# Substitutions in a nanobody against a beta/gamma crystallin domain

The target is a beta/gamma crystallin 'Greek key' domain-containing protein from Bacillales.

Target sequence: MIYNHLGYDLDVRASVNTFYEHINGDGHKYTLLSGESQEYVGDWWNDRISSVRVGPKTLVILFEHRGFKGRIKYLENLGDTPQLFNIHQGWSNDKISSIVTYRLC

Starting nanobody, numbered sequentially along the chain: QVQLQESGGGLVQPGGSLRLSCAASGFTLDFYLMSWVRQAPGEGREWVSTISRGGGNTYYADSVKGRFTIARDNVKNTLYLLMDSLKSDDTAVYYCARADYYNGELDYWGQGTQVTVSS

Predicted starting complex, target first:
Amino acid sequence: MIYNHLGYDLDVRASVNTFYEHINGDGHKYTLLSGESQEYVGDWWNDRISSVRVGPKTLVILFEHRGFKGRIKYLENLGDTPQLFNIHQGWSNDKISSIVTYRLC
Amino acid sequence: QVQLQESGGGLVQPGGSLRLSCAASGFTLDFYLMSWVRQAPGEGREWVSTISRGGGNTYYADSVKGRFTIARDNVKNTLYLLMDSLKSDDTAVYYCARADYYNGELDYWGQGTQVTVSS
């Protein structure tokens, strides 16, 4: 298993958002830079995302369906360090198909 | 109690403009992420635009960027969507919605206002 915590100690330069299979930042993972988007997260990740570590000064918008459609969930990190959000409760539990991210000014 | 009421929709020709309004009551608009979302006939809801708490940042779907502007009036506690260069693809019911402070989901919606771009 590859431990990833050293990559996140550089939070001033990190506009990196990490998407996890399980809650609390556990399981398989992948990243998007703030400002990137996915019209579809892919077949493996579709309906699998359970937690998100949102990079500094970043808004992540999660969508139920491909193409930024369906129900919407906002994860906002106004701080200077990455922040973990568990999304396993509510409509978003294993329902995410598309994602938009924005860097906050 | 929290209420949102959209208005300002109507029939407009392609290339035309409209201003949608969303009057908010029961909460202070400026303290929440607020969004415009639209739904065309027979389709799912589509995100259009979001304004941050305090109004410092605005965000737009690529399909409307450069043509639509989200704004707020804190005195009137009213959210706006200024729509320019309207196209037939913009035909939809437009809703304003409030994001819940704690879980980030849209928790209150208005009844919607119809925008129809003829042709």

Every structure and every effect on binding described here is computed rather than measured.

1. The substitution R53N, in CDR2, is predicted to bind more weakly than the starting nanobody, which serves as the reference until a variant betters it. R53 forms a salt bridge with target E76. Asparagine is shorter and uncharged, so losing that pairing is a plausible cause, although the variant yields no reliable model in which to check it. R53 stays.

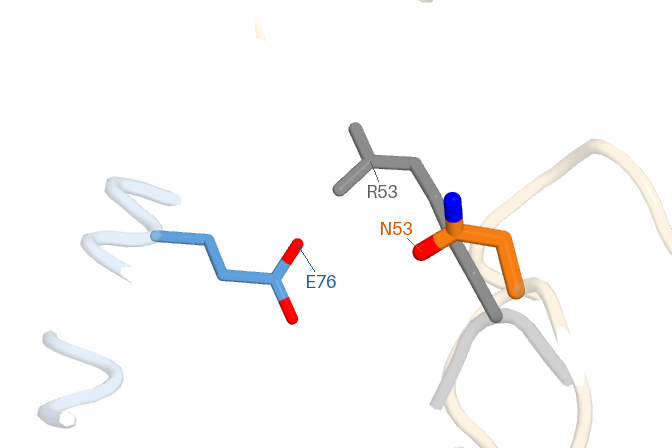
R53N beside target E76, with the old side chain in gray, the new one in orange and the target in blue. In every panel, a dashed line is a polar contact in that particular model; the discussion ignores those that don't recur across predictions.

2. With L33R in CDR1, the nanobody ranks worse. The leucine rests against the ring of target Y74, while the arginine variant cannot be placed on the target with any certainty. A long, charged side chain may be costly to bury at this contact. The reference is unchanged.

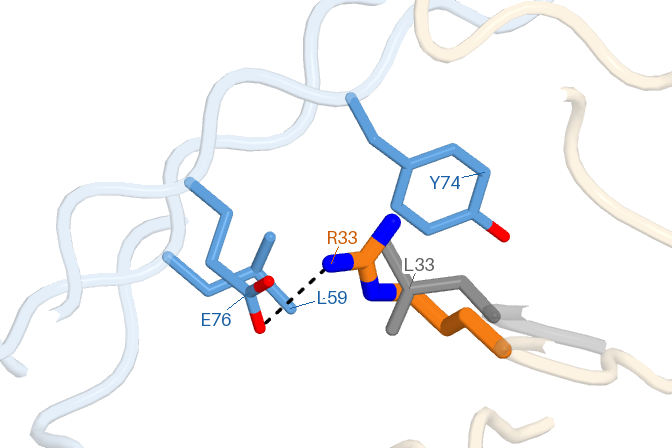
L33R with target L59, Y74 and E76.

3. T50R, in CDR2, makes a far poorer predicted binder. The small threonine both touches target Y74 and hydrogen-bonds to it. No dependable structure emerges with arginine, which probably needs more room than the space beside the tyrosine allows. T50 is retained.

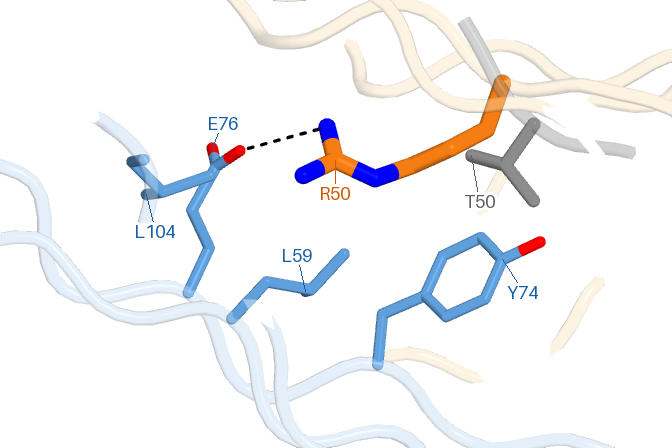
T50R with target L59, Y74, E76 and L104.

4. The CDR3 variant G104Q ranks about the same as the reference. The main-chain hydrogen bond between this position and target Y74 survives, and the glutamine side chain lies against target K73. Elsewhere, nanobody N57 gains contact with target L104, but nanobody T50 loses both its hydrogen bond and its packing with target Y74. The gains and losses may cancel, and the substitution is not carried forward.

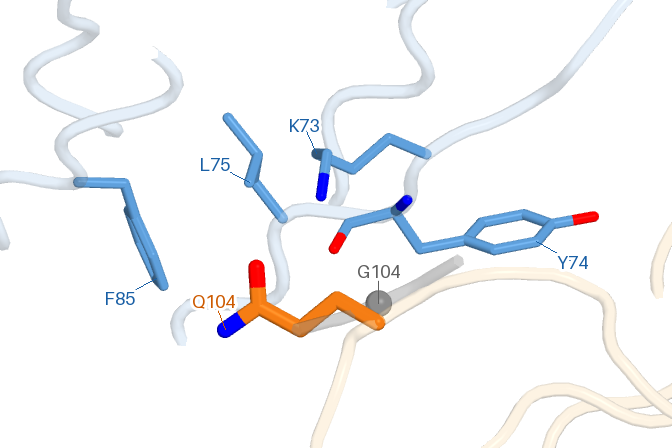
G104Q with target K73, Y74, L75 and F85.

5. L33F, in CDR1, is predicted to bind worse. Phenylalanine keeps the hydrophobic character of the leucine that meets target Y74, but it is larger and more rigid. The ring may be hard to accommodate in this sequence, though the modelled complex is too uncertain to show why. The starting nanobody remains the reference.

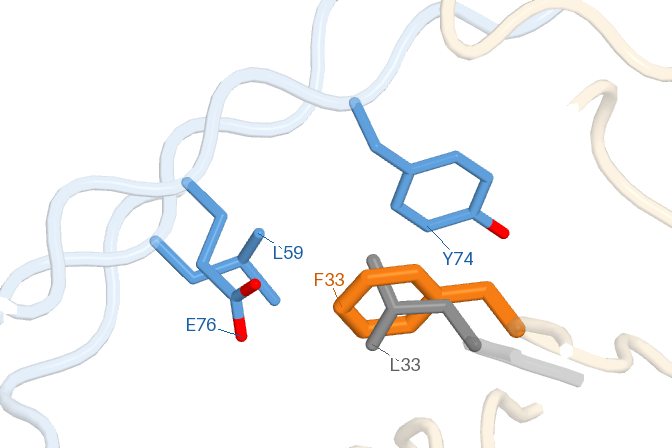
L33F with target L59, Y74 and E76.

6. Shortening a CDR3 side chain with L106V gives a better predicted binder. Leucine sits against target I72 and Y74, whereas valine only grazes them, so the contacts alone do not explain the gain. One possibility is that a smaller, beta-branched residue, which favors an extended backbone, lets the loop settle more easily along the target strand. This variant becomes the reference.

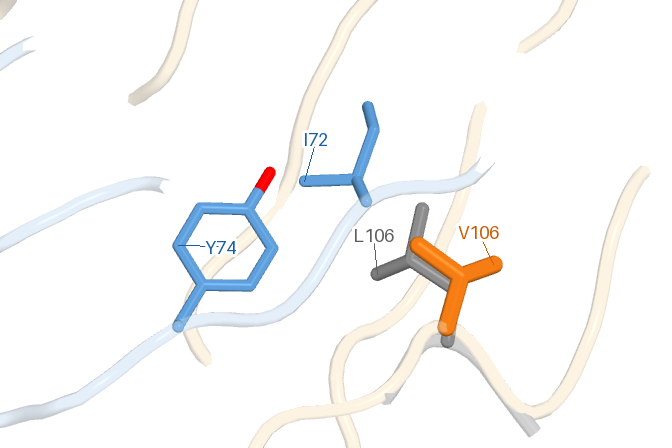
L106V with target I72 and Y74.

7. S35Y, in CDR1, ranks worse than the new reference. Serine offers a hydrogen bond to target Y74 from a very short side chain. Tyrosine also has a hydroxyl, but carries it at the far end of a bulky ring. Crowding is a reasonable inference, although there is no trustworthy structure to confirm it. S35 is kept.

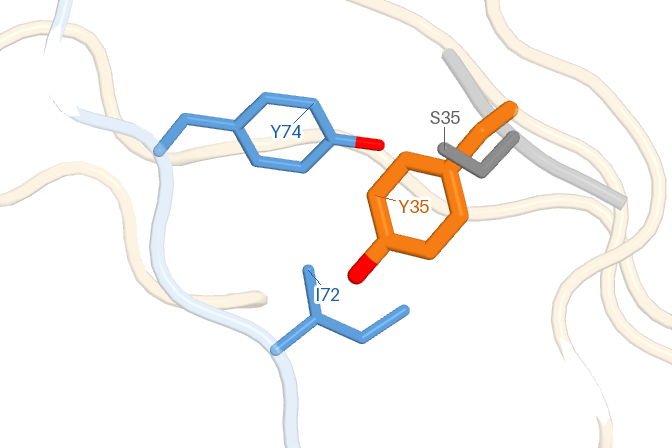
S35Y with target I72 and Y74.

8. L33F, now made in the reference carrying V106, is predicted to bind far more tightly. Where leucine meets only target Y74, phenylalanine spreads across target L59, Y74 and E76, and nanobody V106 comes to rest against target I72. The same substitution ranks worse in variant 5, and the two sequences differ only at position 106. The smaller residue there perhaps leaves the interface enough freedom to seat the ring. A substitution rejected in one background can thus be worth testing in another. The reference now carries F33 and V106.

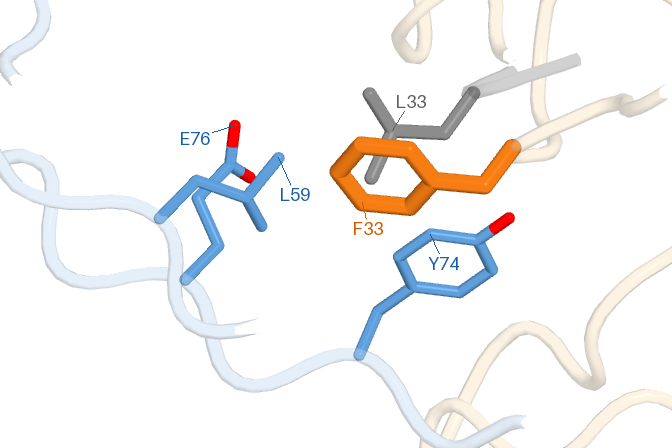
L33F with target L59, Y74 and E76.

9. Together, F31D in CDR1, G55S in CDR2 and N103T in CDR3 rank better. Positions 31 and 55 make no lasting contact with the target before or after. N103 has a hydrogen bond through its backbone to target K73, while T103 only brushes target K73 and Y74. These contacts do not account for the improvement, and no single substitution can be credited. All three pass into the reference.

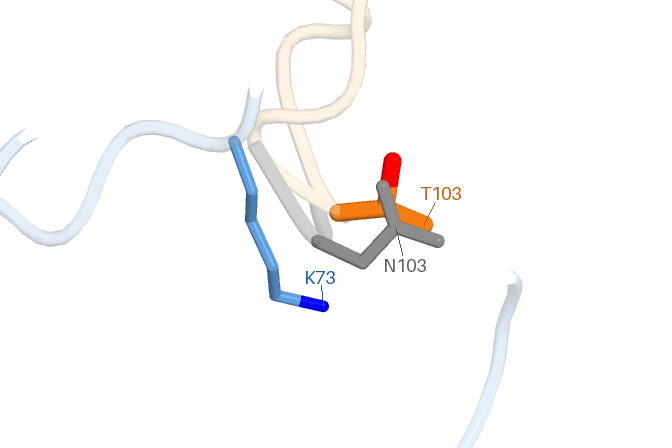
N103T beside target K73.

10. A variant combining A99K, E105I and V106K, all in CDR3, is predicted to bind far more weakly. In the reference, A99 touches target Y74, and V106 lies against target I72 and shares a main-chain hydrogen bond with it. E105 rests on target K73, G90 and W91, forming a salt bridge with the lysine and a hydrogen bond to the tryptophan's backbone. The variant has no convincing bound arrangement. Removing an acid and adding two lysines near target K73 could cause both repulsion and crowding, but the effects cannot be separated. None of the three is kept.

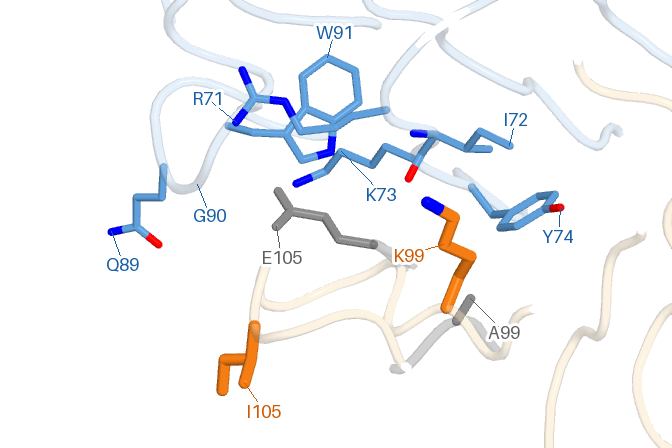
E105I and A99K, laid onto the reference pose, with target residues including I72, K73, Y74, G90 and W91.

11. G54R, in CDR2, leaves predicted binding essentially unchanged. Neither glycine nor arginine holds a contact with the target, so the large new side chain presumably stays in solvent. The reference keeps G54.

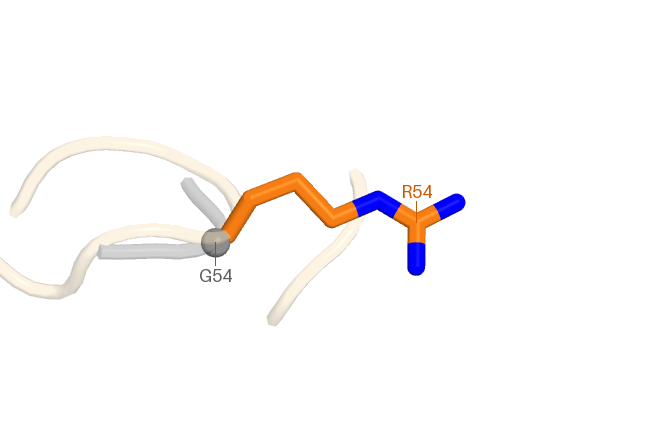
G54R, with no target residue near enough to be drawn.

12. With V106I in CDR3, the nanobody ranks far worse. Valine supplies both packing and a main-chain hydrogen bond to target I72. Isoleucine loses that bond and makes only glancing contact with target I72 and Y74, and a hydrogen bond gained between nanobody S35 and target Y74 does not compensate. Both side chains are beta-branched, so size appears to matter here: one extra carbon may push the loop off the target strand. V106 stays.

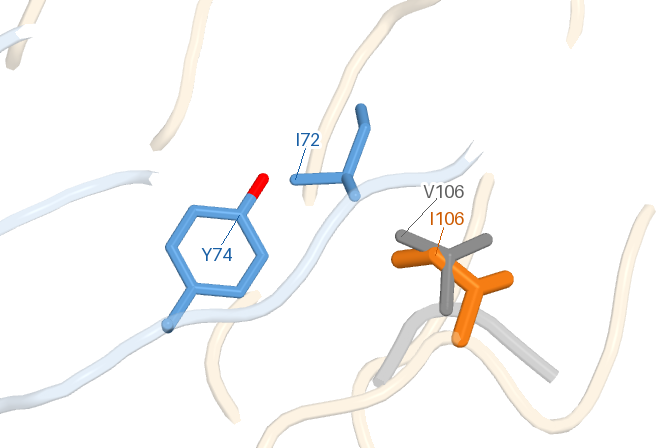
V106I with target I72 and Y74.

13. The combination of S35T in CDR1, Y59L in CDR2 and E105D in CDR3 is predicted to bind about as well as the reference. T35 hydrogen-bonds to target Y74, which S35 now scarcely reaches. Leucine at nanobody position 59 keeps contact with target L59 and Y102 but gives up target L104. The shorter D105 retains the salt bridge to target K73 and hydrogen-bonds to target W91, while losing the glutamate's packing.

Neighboring contacts shift as well. Nanobody W47 trades target Y102 for V100, nanobody N57 gains target Y102 and L104, and nanobody Y60 loses its backbone hydrogen bond to target Y102. The changes seem to balance as a set, and the reference stands.

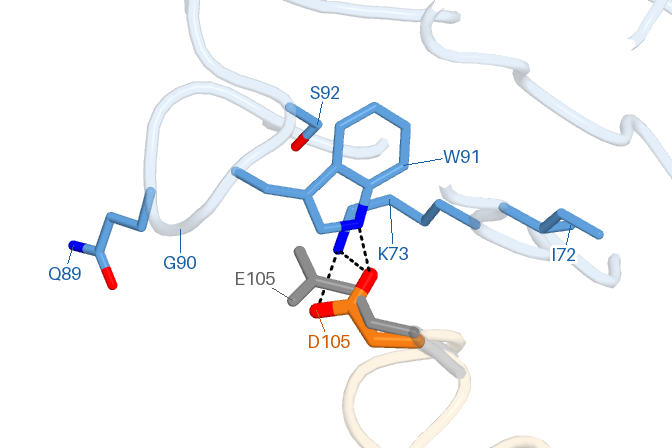
E105D with target I72, K73, Q89, G90, W91 and S92.

14. R53N and N57Y in CDR2, together with E105Y in CDR3, produce a far poorer predicted binder. Y57 lies against target L104 and C105, where asparagine only skims the former. Y105 keeps the packing on target K73, G90 and W91, and hydrogen-bonds to target S92 and the backbone of target Q89 instead of the backbone of W91. Nanobody S35 also gains a hydrogen bond to target Y74.

However, the salt bridges to target E76 and K73 both disappear, as does the main-chain bond from nanobody V106 to target I72. These losses probably outweigh the new contacts, though the blame cannot be assigned to one substitution. The variant is set aside.

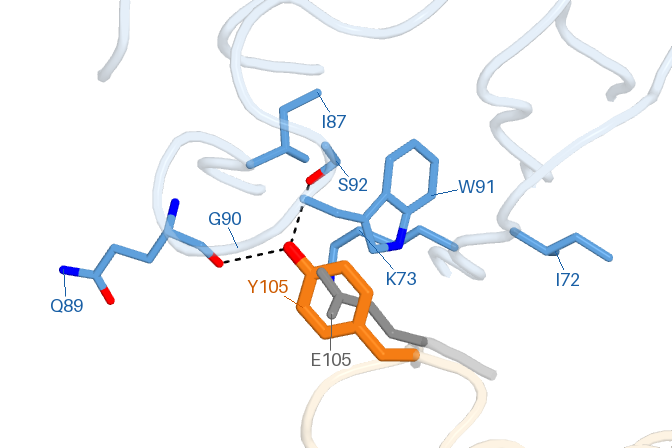
E105Y with target residues including K73, Q89, G90, W91 and S92.

15. V106Y, in CDR3, is predicted to bind far worse. Valine fits against target I72 while their backbones pair, and with tyrosine the position of the nanobody becomes uncertain. As with isoleucine, the likely difficulty is excess bulk where the two chains must approach closely. The reference is unchanged.

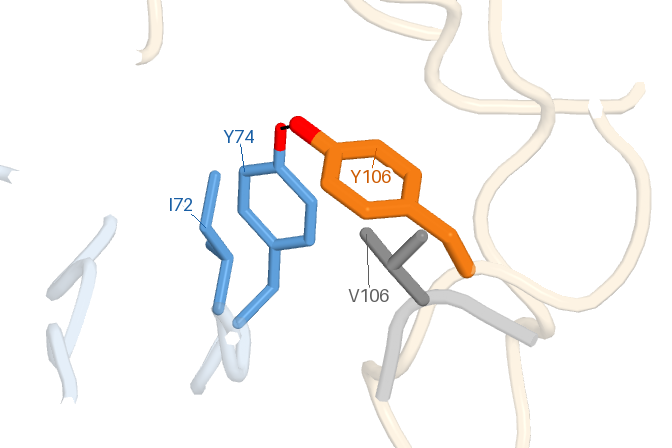
V106Y with target I72 and Y74.

16. The CDR2 substitution T50V ranks roughly level with the reference. Valine has nearly the shape of threonine and still touches target Y74, but it lacks the hydroxyl for a hydrogen bond. Nanobody S35 and W47 form hydrogen bonds to that tyrosine instead. Read alongside T50R, this suggests that compact size matters more at position 50 than the hydroxyl does. T50 remains.

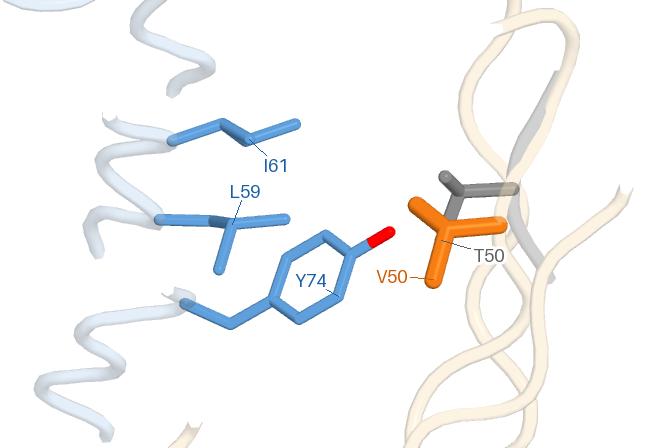
T50V with target L59, I61 and Y74.

17. A variant with L29I in CDR1, G54Y in CDR2 and V106L in CDR3 is predicted to bind far more weakly. L29 and G54 have no persistent target contacts in the reference, whereas V106 holds target I72 through both side chain and backbone. The variant gives no credible complex. The return to leucine is the leading suspect, because it recreates the pairing of F33 with L106 seen in variant 5, but the other two substitutions may contribute. None is adopted.

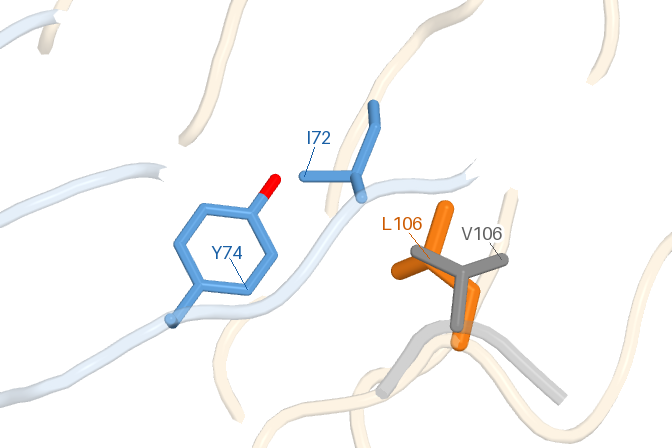
V106L with target I72 and Y74.

The best design overall is variant 9, which carries F31D, L33F, G55S, N103T and L106V. It is predicted to bind far more tightly than the starting nanobody, and its interface is modelled with confidence.

Final sequence: QVQLQESGGGLVQPGGSLRLSCAASGFTLDDYFMSWVRQAPGEGREWVSTISRGSGNTYYADSVKGRFTIARDNVKNTLYLLMDSLKSDDTAVYYCARADYYTGEVDYWGQGTQVTVSS

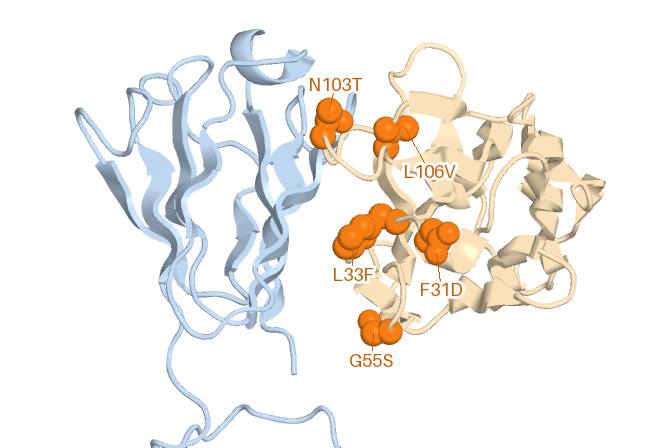
The final complex, with the target in pale blue, the nanobody in pale orange and the side chains that differ from the start as orange spheres.

The predictions favor a binder that follows the target strand from I72 to E76 and surrounds target Y74 without crowding it. Nanobody G104 and V106 pair with that strand through their backbones, while F33, T50 and A99 enclose the tyrosine. Valine is the best residue tried at position 106, and phenylalanine at 33 helps alongside it but not alongside leucine. Position 50 suits a compact threonine or valine, and position 35 appears to need a small residue too.

Around this center, the favored design pairs complementary charges: nanobody R53 with target E76, an acid at nanobody position 105 with target K73, and nanobody E43 with target K69. Nanobody W47 covers target I61, F63, I72 and Y102, and nanobody Y59 covers target L59, Y102 and L104. The framework adds backbone hydrogen bonds through R45, W47 and Y60, although no variant tests a framework position.

The predictions disfavor residues larger than valine at nanobody position 106, arginine at 33 or 50, tyrosine at 35, and variants that give up the salt bridge to target E76 or K73, even when they gain contacts elsewhere.